Designing a minibinder against Hymenobacter thioredoxin

This site on Hymenobacter thioredoxin poses a mixed chemical problem: a binder must cover greasy side chains on strands and a helix while also accommodating the charged groups and exposed backbone around them.

Target sequence: MPFSPPSPALSSDTAVLLVLLAPASEAQQQTHVAASLRALQRRLGTAVRVMKIDEARHPTVVRSFGTPELPACVLVRQGVELWRQQGLPEDEASVTRLLAAAGPA

Starting binder, 71 residues: MSIIEKLLEIAKKGFLKALKMGEKKAEKLMIKVFQKIAELIEKYGVEDADKVFKYVDELFKKLKKKLEKKQ

In silico complex, binder last:
């Protein structure tokens, strides 16, 4: 009889970074944002999951966050908002702050 | 019941609860519901997340419309 662990990884309390995006008017801007978010996800590893939320697709939800401008980021874990920022976290200092906010301390 | 159906049920339950609240509390509840749904989508690797977010956005629209008619 094969023994298989039943394991969904349900115990992971991975934080989610919601990235709220304004509609892009140019393909060049869309490509830049996508590359930035891909690079961001790689630097965050498994500590934080990046989720893109487009105002063009989900306008009422995005506007309800009440951020003064887009793009903006909102970090959540276990239904609690830990942190938010205007703009994308593109430099090392921003990524370090994000990882610190997501981590245990 | 599929994970998508469970997520839609969470959204609907939150919406029905929000309808019993004042405007500020209702909007805060729906934002918390959306954030919880986003966490579950990432936790379980849900591929068809856009369908769930569209449903939540529609519930936000309905909520705002109903709260406006009270005032």
């Amino acid at each position: 009889m094969p023994f298989s662990p039943p394991s969904p990884a349900l115990s992971s309390d991975t934080a989610v970074l919601l990235v709220l995006l304004a509609p892009a008017s140019e393909a060049q801007q869309q490509t830049h944002v996508a590359a930035s978010l891909r690079a961001l996800q790689r630097r965050l590893g498994t500590a934080v999951r990046v989720m893109k939320i487009d105002e063009a697709r989900h306008p009422t939800v995005v506007r309800s966050f009440g951020t003064p401008e887009l793009p903006a980021c909102v970090l959540v874990r276990q239904g609690v908002e830990l942190w938010r920022q205007q703009g994308l976290p593109e430099d090392e200092a921003s990524v370090t702050r994000l990882l610190a906010a997501a981590g245990p301390a | 019941m599929s994970i998508i159906e469970k997520l839609l049920e969470i959204a609907k339950k939150g919406f029905l609860k929000a309808l019993k609240m004042g405007e500020k509390k209702a909007e805060k509840l729906m934002i918390k519901v959306f954030q919880k749904i986003a966490e579950l989508i990432e936790k379980y690797g849900v591929e068809d997340a856009d369908k769930v977010f569209k449903y939540v956005d529609e519930l936000f629209k309905k909520l705002k419309k109903k709260l406006e008619k009270k005032q």

All structures and binding changes here come from computer predictions, not from measurements. Every replacement is in the binder, and each design is made from, and compared with, the best design so far.

1. Could I41→F/F60→Y weaken the interaction with the target? Result: yes, it likely weakens it, and the pair is dropped. On the binder's second helix, I41 rests against target M51; on its third, F60 covers target T60, V61 and S64. Both replacements add bulk and may crowd the interface, but the new complex is too uncertain to show this.

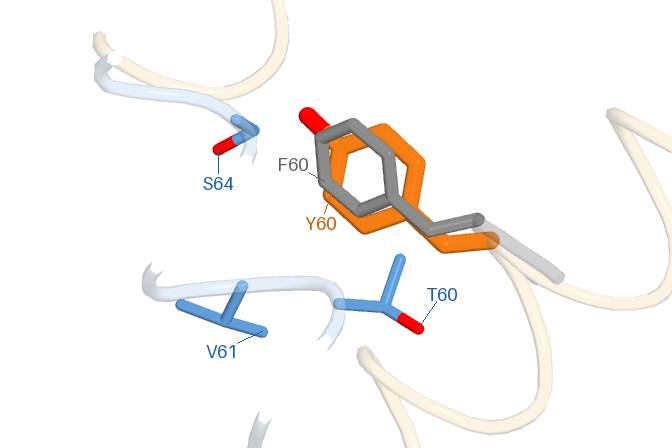
F60→Y beside target T60, V61 and S64, with the old side chain gray, the new one orange and target residues blue. Only one of the repeated predictions is pictured each time, with dashes for its possible hydrogen bonds; the text counts only contacts that most of the models share.

2. What happens to binding with D50→N? Result: predicted binding decreases, so D50 stays. This third-helix aspartate forms a salt bridge with target R57 and a hydrogen bond with target H58. The neutral amide yields no reliable placement, suggesting that this design depends on negative charge near that arginine.

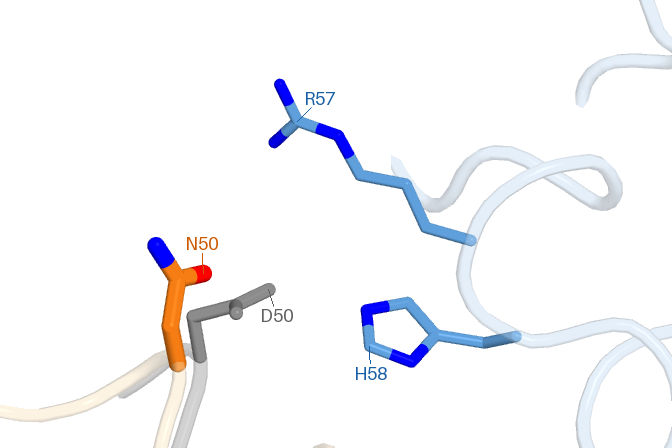
D50→N beside target R57 and H58.

3. Does F34→L/K43→E make this a weaker binder? Result: yes, a weaker one in the prediction, and neither is kept. Binder F34 sits against hydrophobic target I53, V61 and F65, while binder K43 only grazes target S12. Leucine may underfill the ring's space, but the binding mode is uncertain and the two effects cannot be separated.

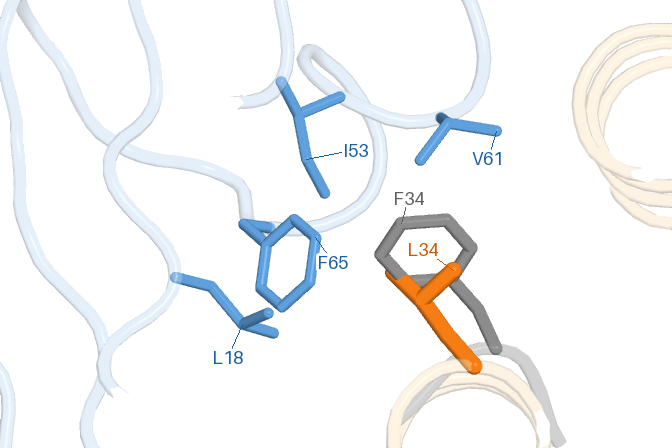
F34→L among target L18, I53, V61 and F65.

4. Could D50→S/V56→I weaken the interaction? Result: yes, it likely does, and the pair is discarded. Serine removes the charge facing target R57, while isoleucine enlarges a side chain that just brushes target V61. No dependable complex emerges. The lost charge fits design 2, though V56→I may contribute.

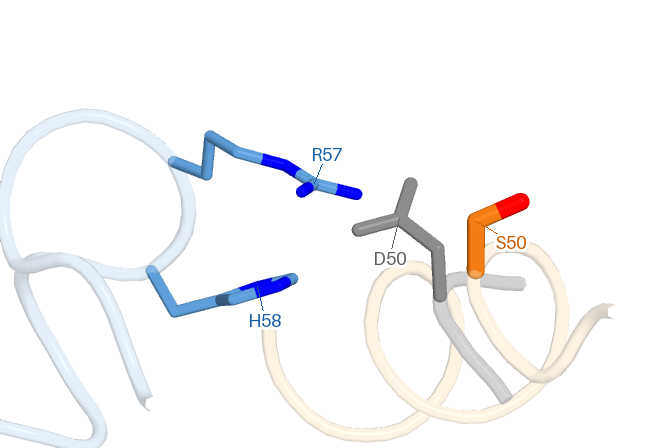
D50→S beside target R57 and H58.

5. What happens to binding with A49→Y? Result: predicted binding increases, making this the best design so far. Neither alanine nor tyrosine at this third-helix position touches the target consistently here, and binder E42 loses its salt bridge with target R49. The contacts do not explain the gain.

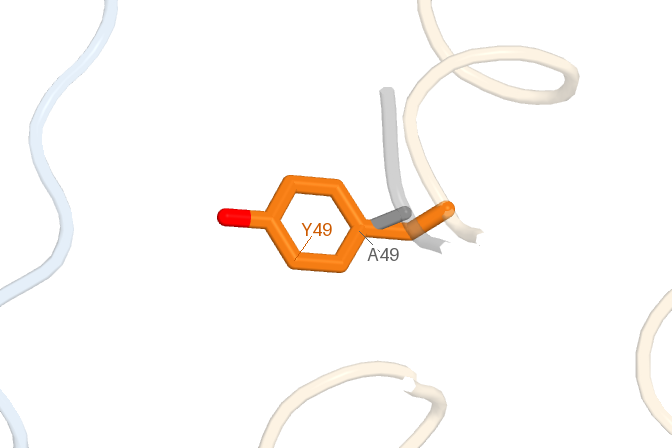
A49→Y, with no target residue close enough to draw.

6. Does F53→Y/K61→Y make this a weaker binder? Result: yes, it is predicted to be much weaker, and both are dropped. Binder F53 lies against target M51, I53 and H58, and binder K61 against target T60. A new hydroxyl at 53 could be costly to bury, but with two replacements and no trustworthy structure, that remains a guess.

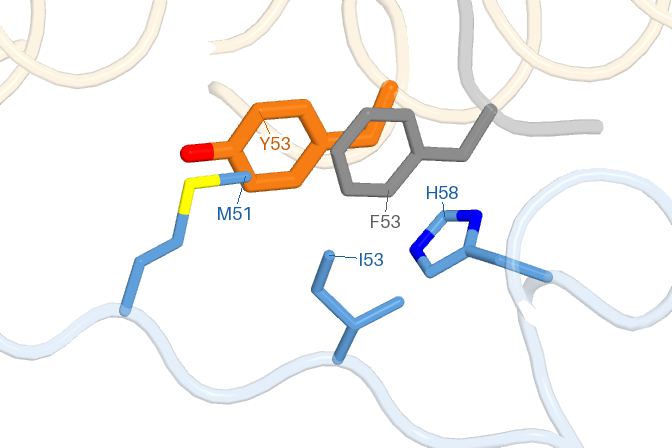
F53→Y beside target M51, I53 and H58.

7. Could K54→D/F60→M weaken the interaction? Result: unlikely; it should strengthen it, and both carry forward. Binder K54 hardly reaches target H58, whereas D54 forms a salt bridge with target R57 and hydrogen bonds with H58, including a backbone bond. Binder M60 still covers target T60 and V61 but leaves S64. Exchanging a positive charge for a negative one near arginine plausibly helps, though neither replacement is tested alone.

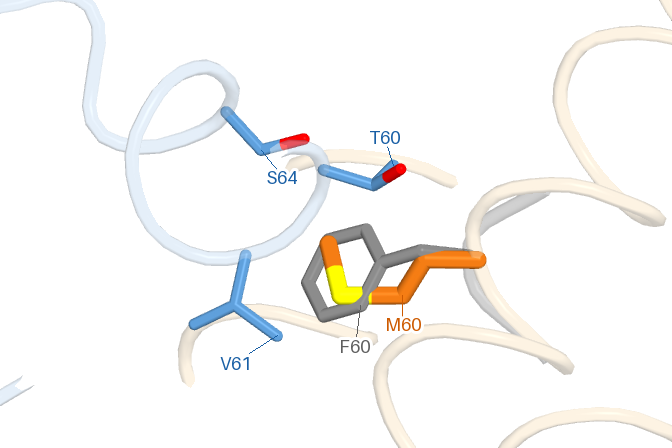
F60→M beside target T60, V61 and S64.

8. What happens to binding when D50→N is introduced into this design? Result: predicted binding stays about level, and D50 is retained. Binder N50 gives up the salt bridge but lies against target R57 and H58. The same replacement hurts in design 2; binder D54 may now supply the charge that the arginine needs.

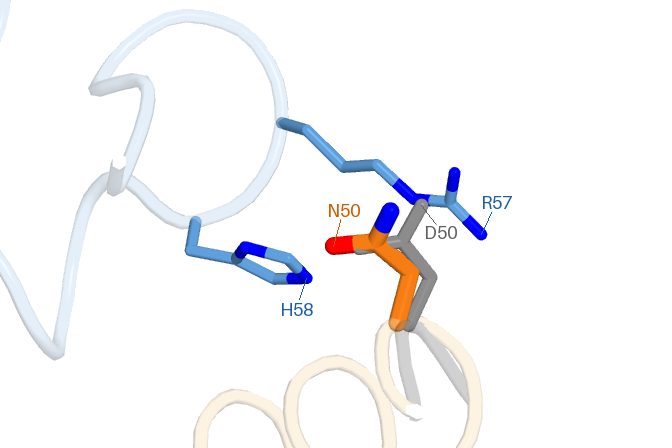
D50→N near target R57 and H58.

9. Does Q35→I/E39→N make this a weaker binder? Result: not weaker; it is predicted to be much stronger, and becomes the best design so far. On the second helix, I35 loses glutamine's hydrogen bond to target E81, keeps contact with target F65 and V76, and adds G79. Binder E39 hydrogen-bonds to the backbone of target R77, Q78 and G79; N39 bonds to that of V76, Q78 and G79. Isoleucine plausibly suits the greasy patch, and an amide can both donate and accept backbone bonds, but the credit belongs to the pair.

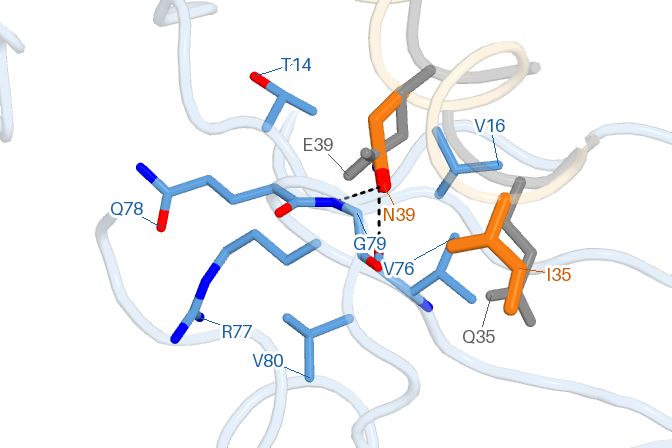
Q35→I/E39→N near target V76, R77, Q78 and G79.

10. Could K6→M/D50→N weaken the interaction? Result: unlikely; it should stay similar, and neither is adopted. Position 6, on the binder's first helix, makes no lasting target contact either way. Binder N50 loses the salt bridge but keeps its packing on target R57 and H58 and its backbone bond to H58. Again, binder D54 may compensate.

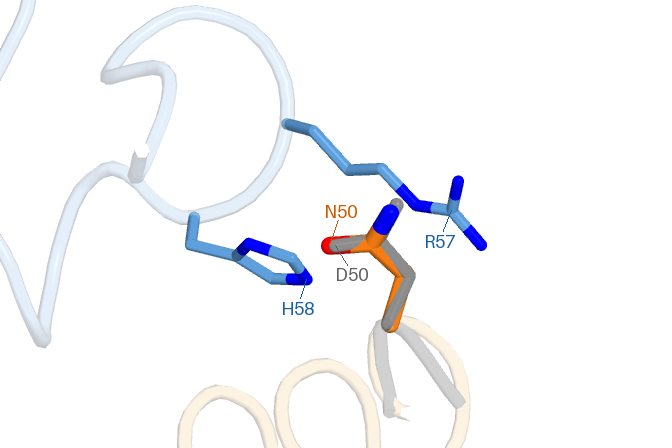
D50→N next to target R57 and H58.

11. What happens to binding with G14→A/K43→E? Result: predicted binding stays put, so the pair is left behind. Binder position 14 has no regular target contact before or after. Binder K43 touches target S12, and E43 touches both S11 and S12. These neutral serines seem to have little preference for either charge.

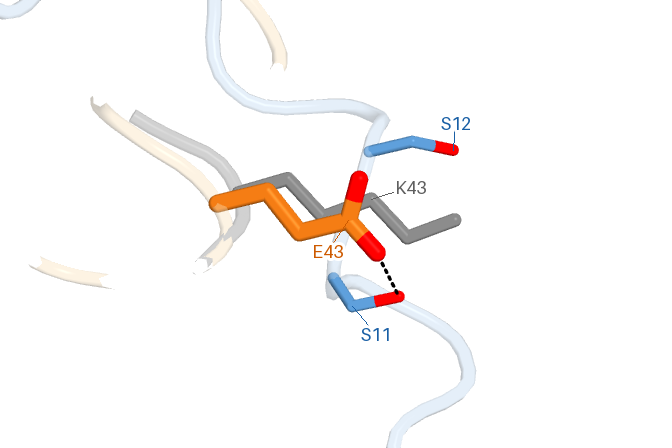
K43→E beside target S11 and S12.

12. Does N39→F/M60→I make this a weaker binder? Result: yes, weaker in the prediction, and both are rejected. Binder F39 touches target Q78 and G79, but its ring cannot reproduce asparagine's hydrogen bonds to the target backbone. Binder I60 contacts target T60 and V61 just as methionine does. The lost bonds are the likelier cause, although the pairing prevents certainty.

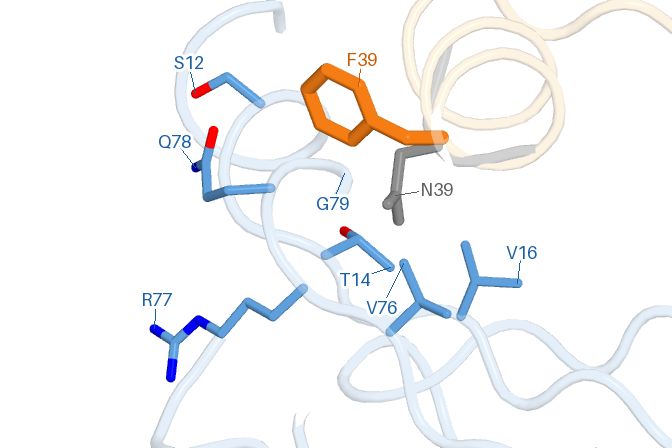
N39→F near target V76, R77, Q78 and G79.

13. Could I31→L weaken the interaction? Result: unlikely; it should stay similar, and I31 remains. Both side chains sit against target S64 and F65 from the second helix, suggesting that exact branching matters little. Binder E27 loses its hydrogen bond to target S64 without evident cost.

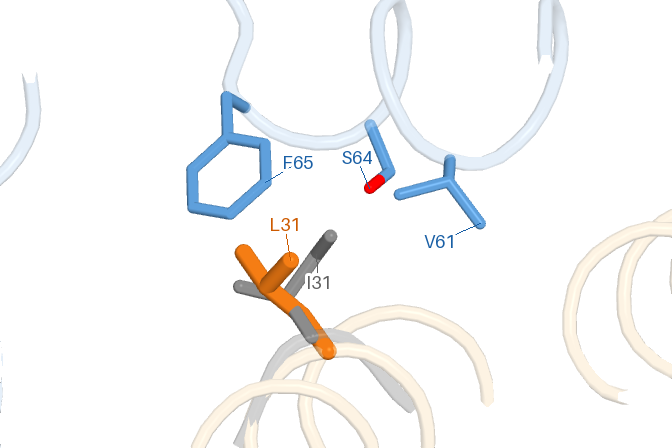
I31→L beside target V61, S64 and F65.

14. What happens to binding with I41→Y? Result: predicted binding decreases sharply, so I41 stays. Tyrosine still touches target M51, and binder F53 gains contact with it too, so the contacts alone do not explain the fall. An aromatic ring may be too bulky here, which would also fit I41→F in design 1.

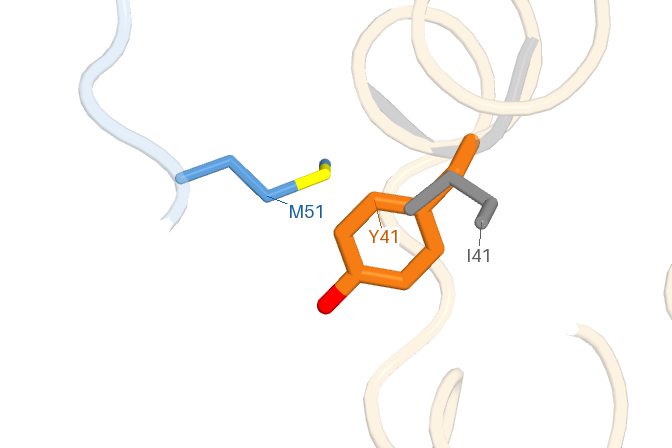
I41→Y beside target M51, with the old binder laid onto the new pose.

15. Does I31→V/D57→Q make this a weaker binder? Result: not weaker, just about equivalent in the prediction, and it is not carried forward. Binder V31 keeps contact with target S64 and F65. Binder Q57 preserves aspartate's hydrogen bonds to the backbone of target T60 and V61, adds one to T60, and trades packing on V61 for P59. Bonding to the start of this target helix may matter more than charge.

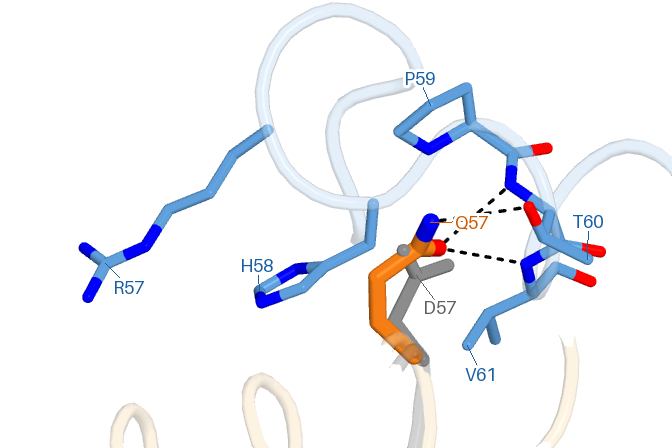
D57→Q beside target H58, P59, T60 and V61.

16. Could F53→M weaken the interaction? Result: yes, it likely weakens it, and F53 stays. Methionine reaches the same target residues, I53 and H58, while binder E42 loses touch with target T14. A flat, rigid ring may fill this space better than a flexible chain, and design 6 hints that it should carry no hydroxyl.

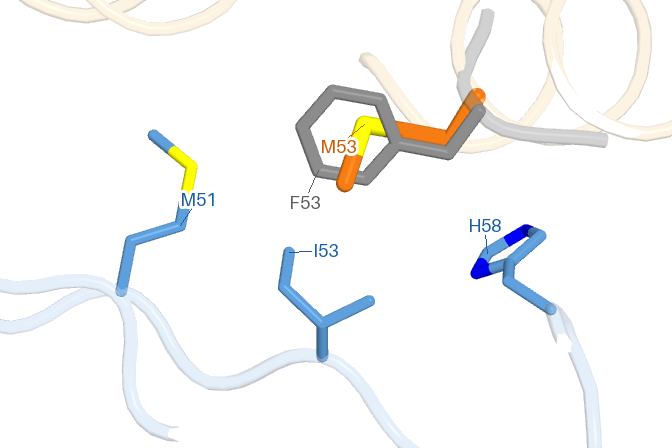
F53→M beside target M51, I53 and H58.

17. What happens to binding with I31→K/K43→E? Result: predicted binding hardly moves, and neither is kept. Binder K31 still touches target F65 but leaves S64 and brings a positive charge near target R84. Binder E43 gains hydrogen bonds with target T14 and the backbone of D13 and T14, while binder E27 loses target S64. Gains and losses may cancel.

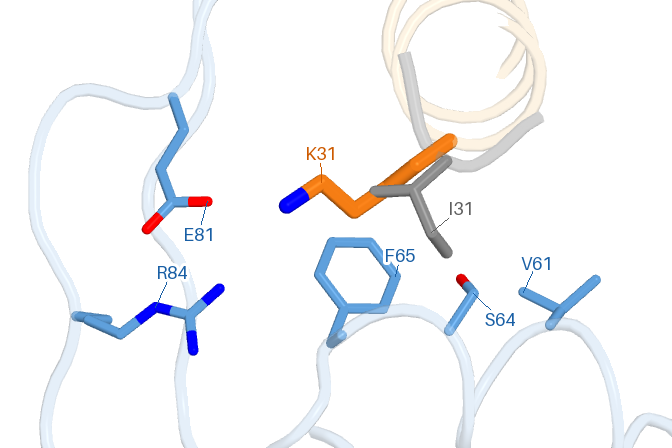
I31→K near target S64, F65 and R84.

18. Does V33→T make this a weaker binder? Result: not weaker, just equivalent as modelled, and V33 remains. Neither residue at this second-helix position holds a target contact, which probably explains why swapping a methyl for a hydroxyl matters so little.

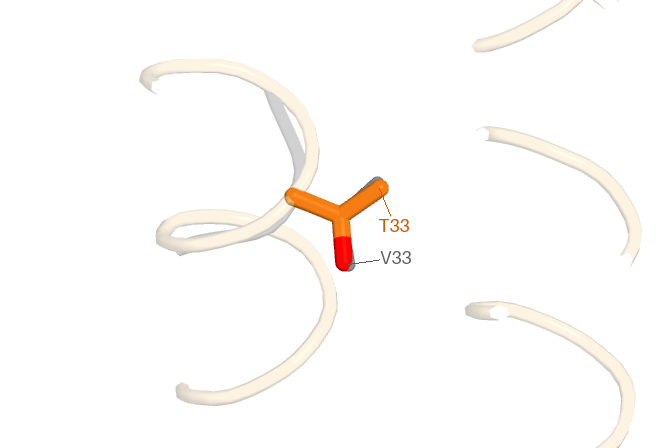
V33→T, with no target residue near enough to show.

The best design overall is design 9, which carries Q35→I/E39→N/A49→Y/K54→D/F60→M. It is predicted to bind far better than the start, with a confidently modelled interface in which binder Y49 does touch target M51.

Final binder: MSIIEKLLEIAKKGFLKALKMGEKKAEKLMIKVFIKIANLIEKYGVEDYDKVFDYVDELMKKLKKKLEKKQ

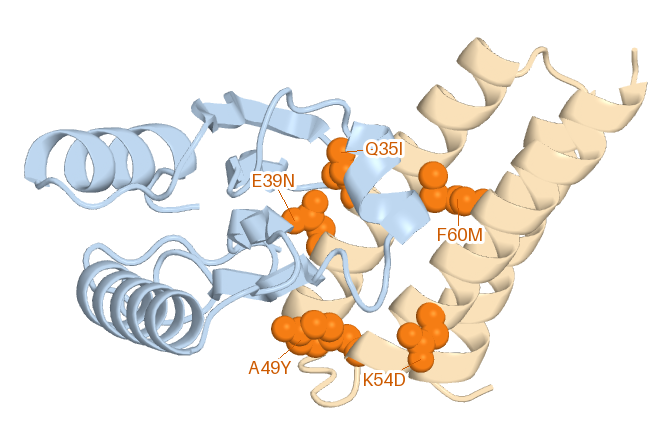
The final complex, with the target pale blue, the binder pale orange and side chains that differ from the start as orange spheres.

The predictions favor a hydrophobic center: binder F34 against target L18, I53, V61 and F65, F53 against target I53 and H58, I35 against target F65 and V76, and compact I41 with Y49 against target M51. Binder M60 covers target T60 and V61.

Around that center, they favor polar partners: a small amide at binder 39 for the target backbone at V76, Q78 and G79, aspartate or glutamine at binder 57 for the backbone of target T60 and V61, and negative charge near target R57, supplied by binder D50 and D54. Binder positions 31 and 43 appear tolerant.

The predictions argue against tyrosine at binder 41, methionine at 53, and leaving target R57 without an acidic partner. On evidence from paired replacements only, they also discourage phenylalanine at binder 39 or 41, leucine at 34 and tyrosine at 53.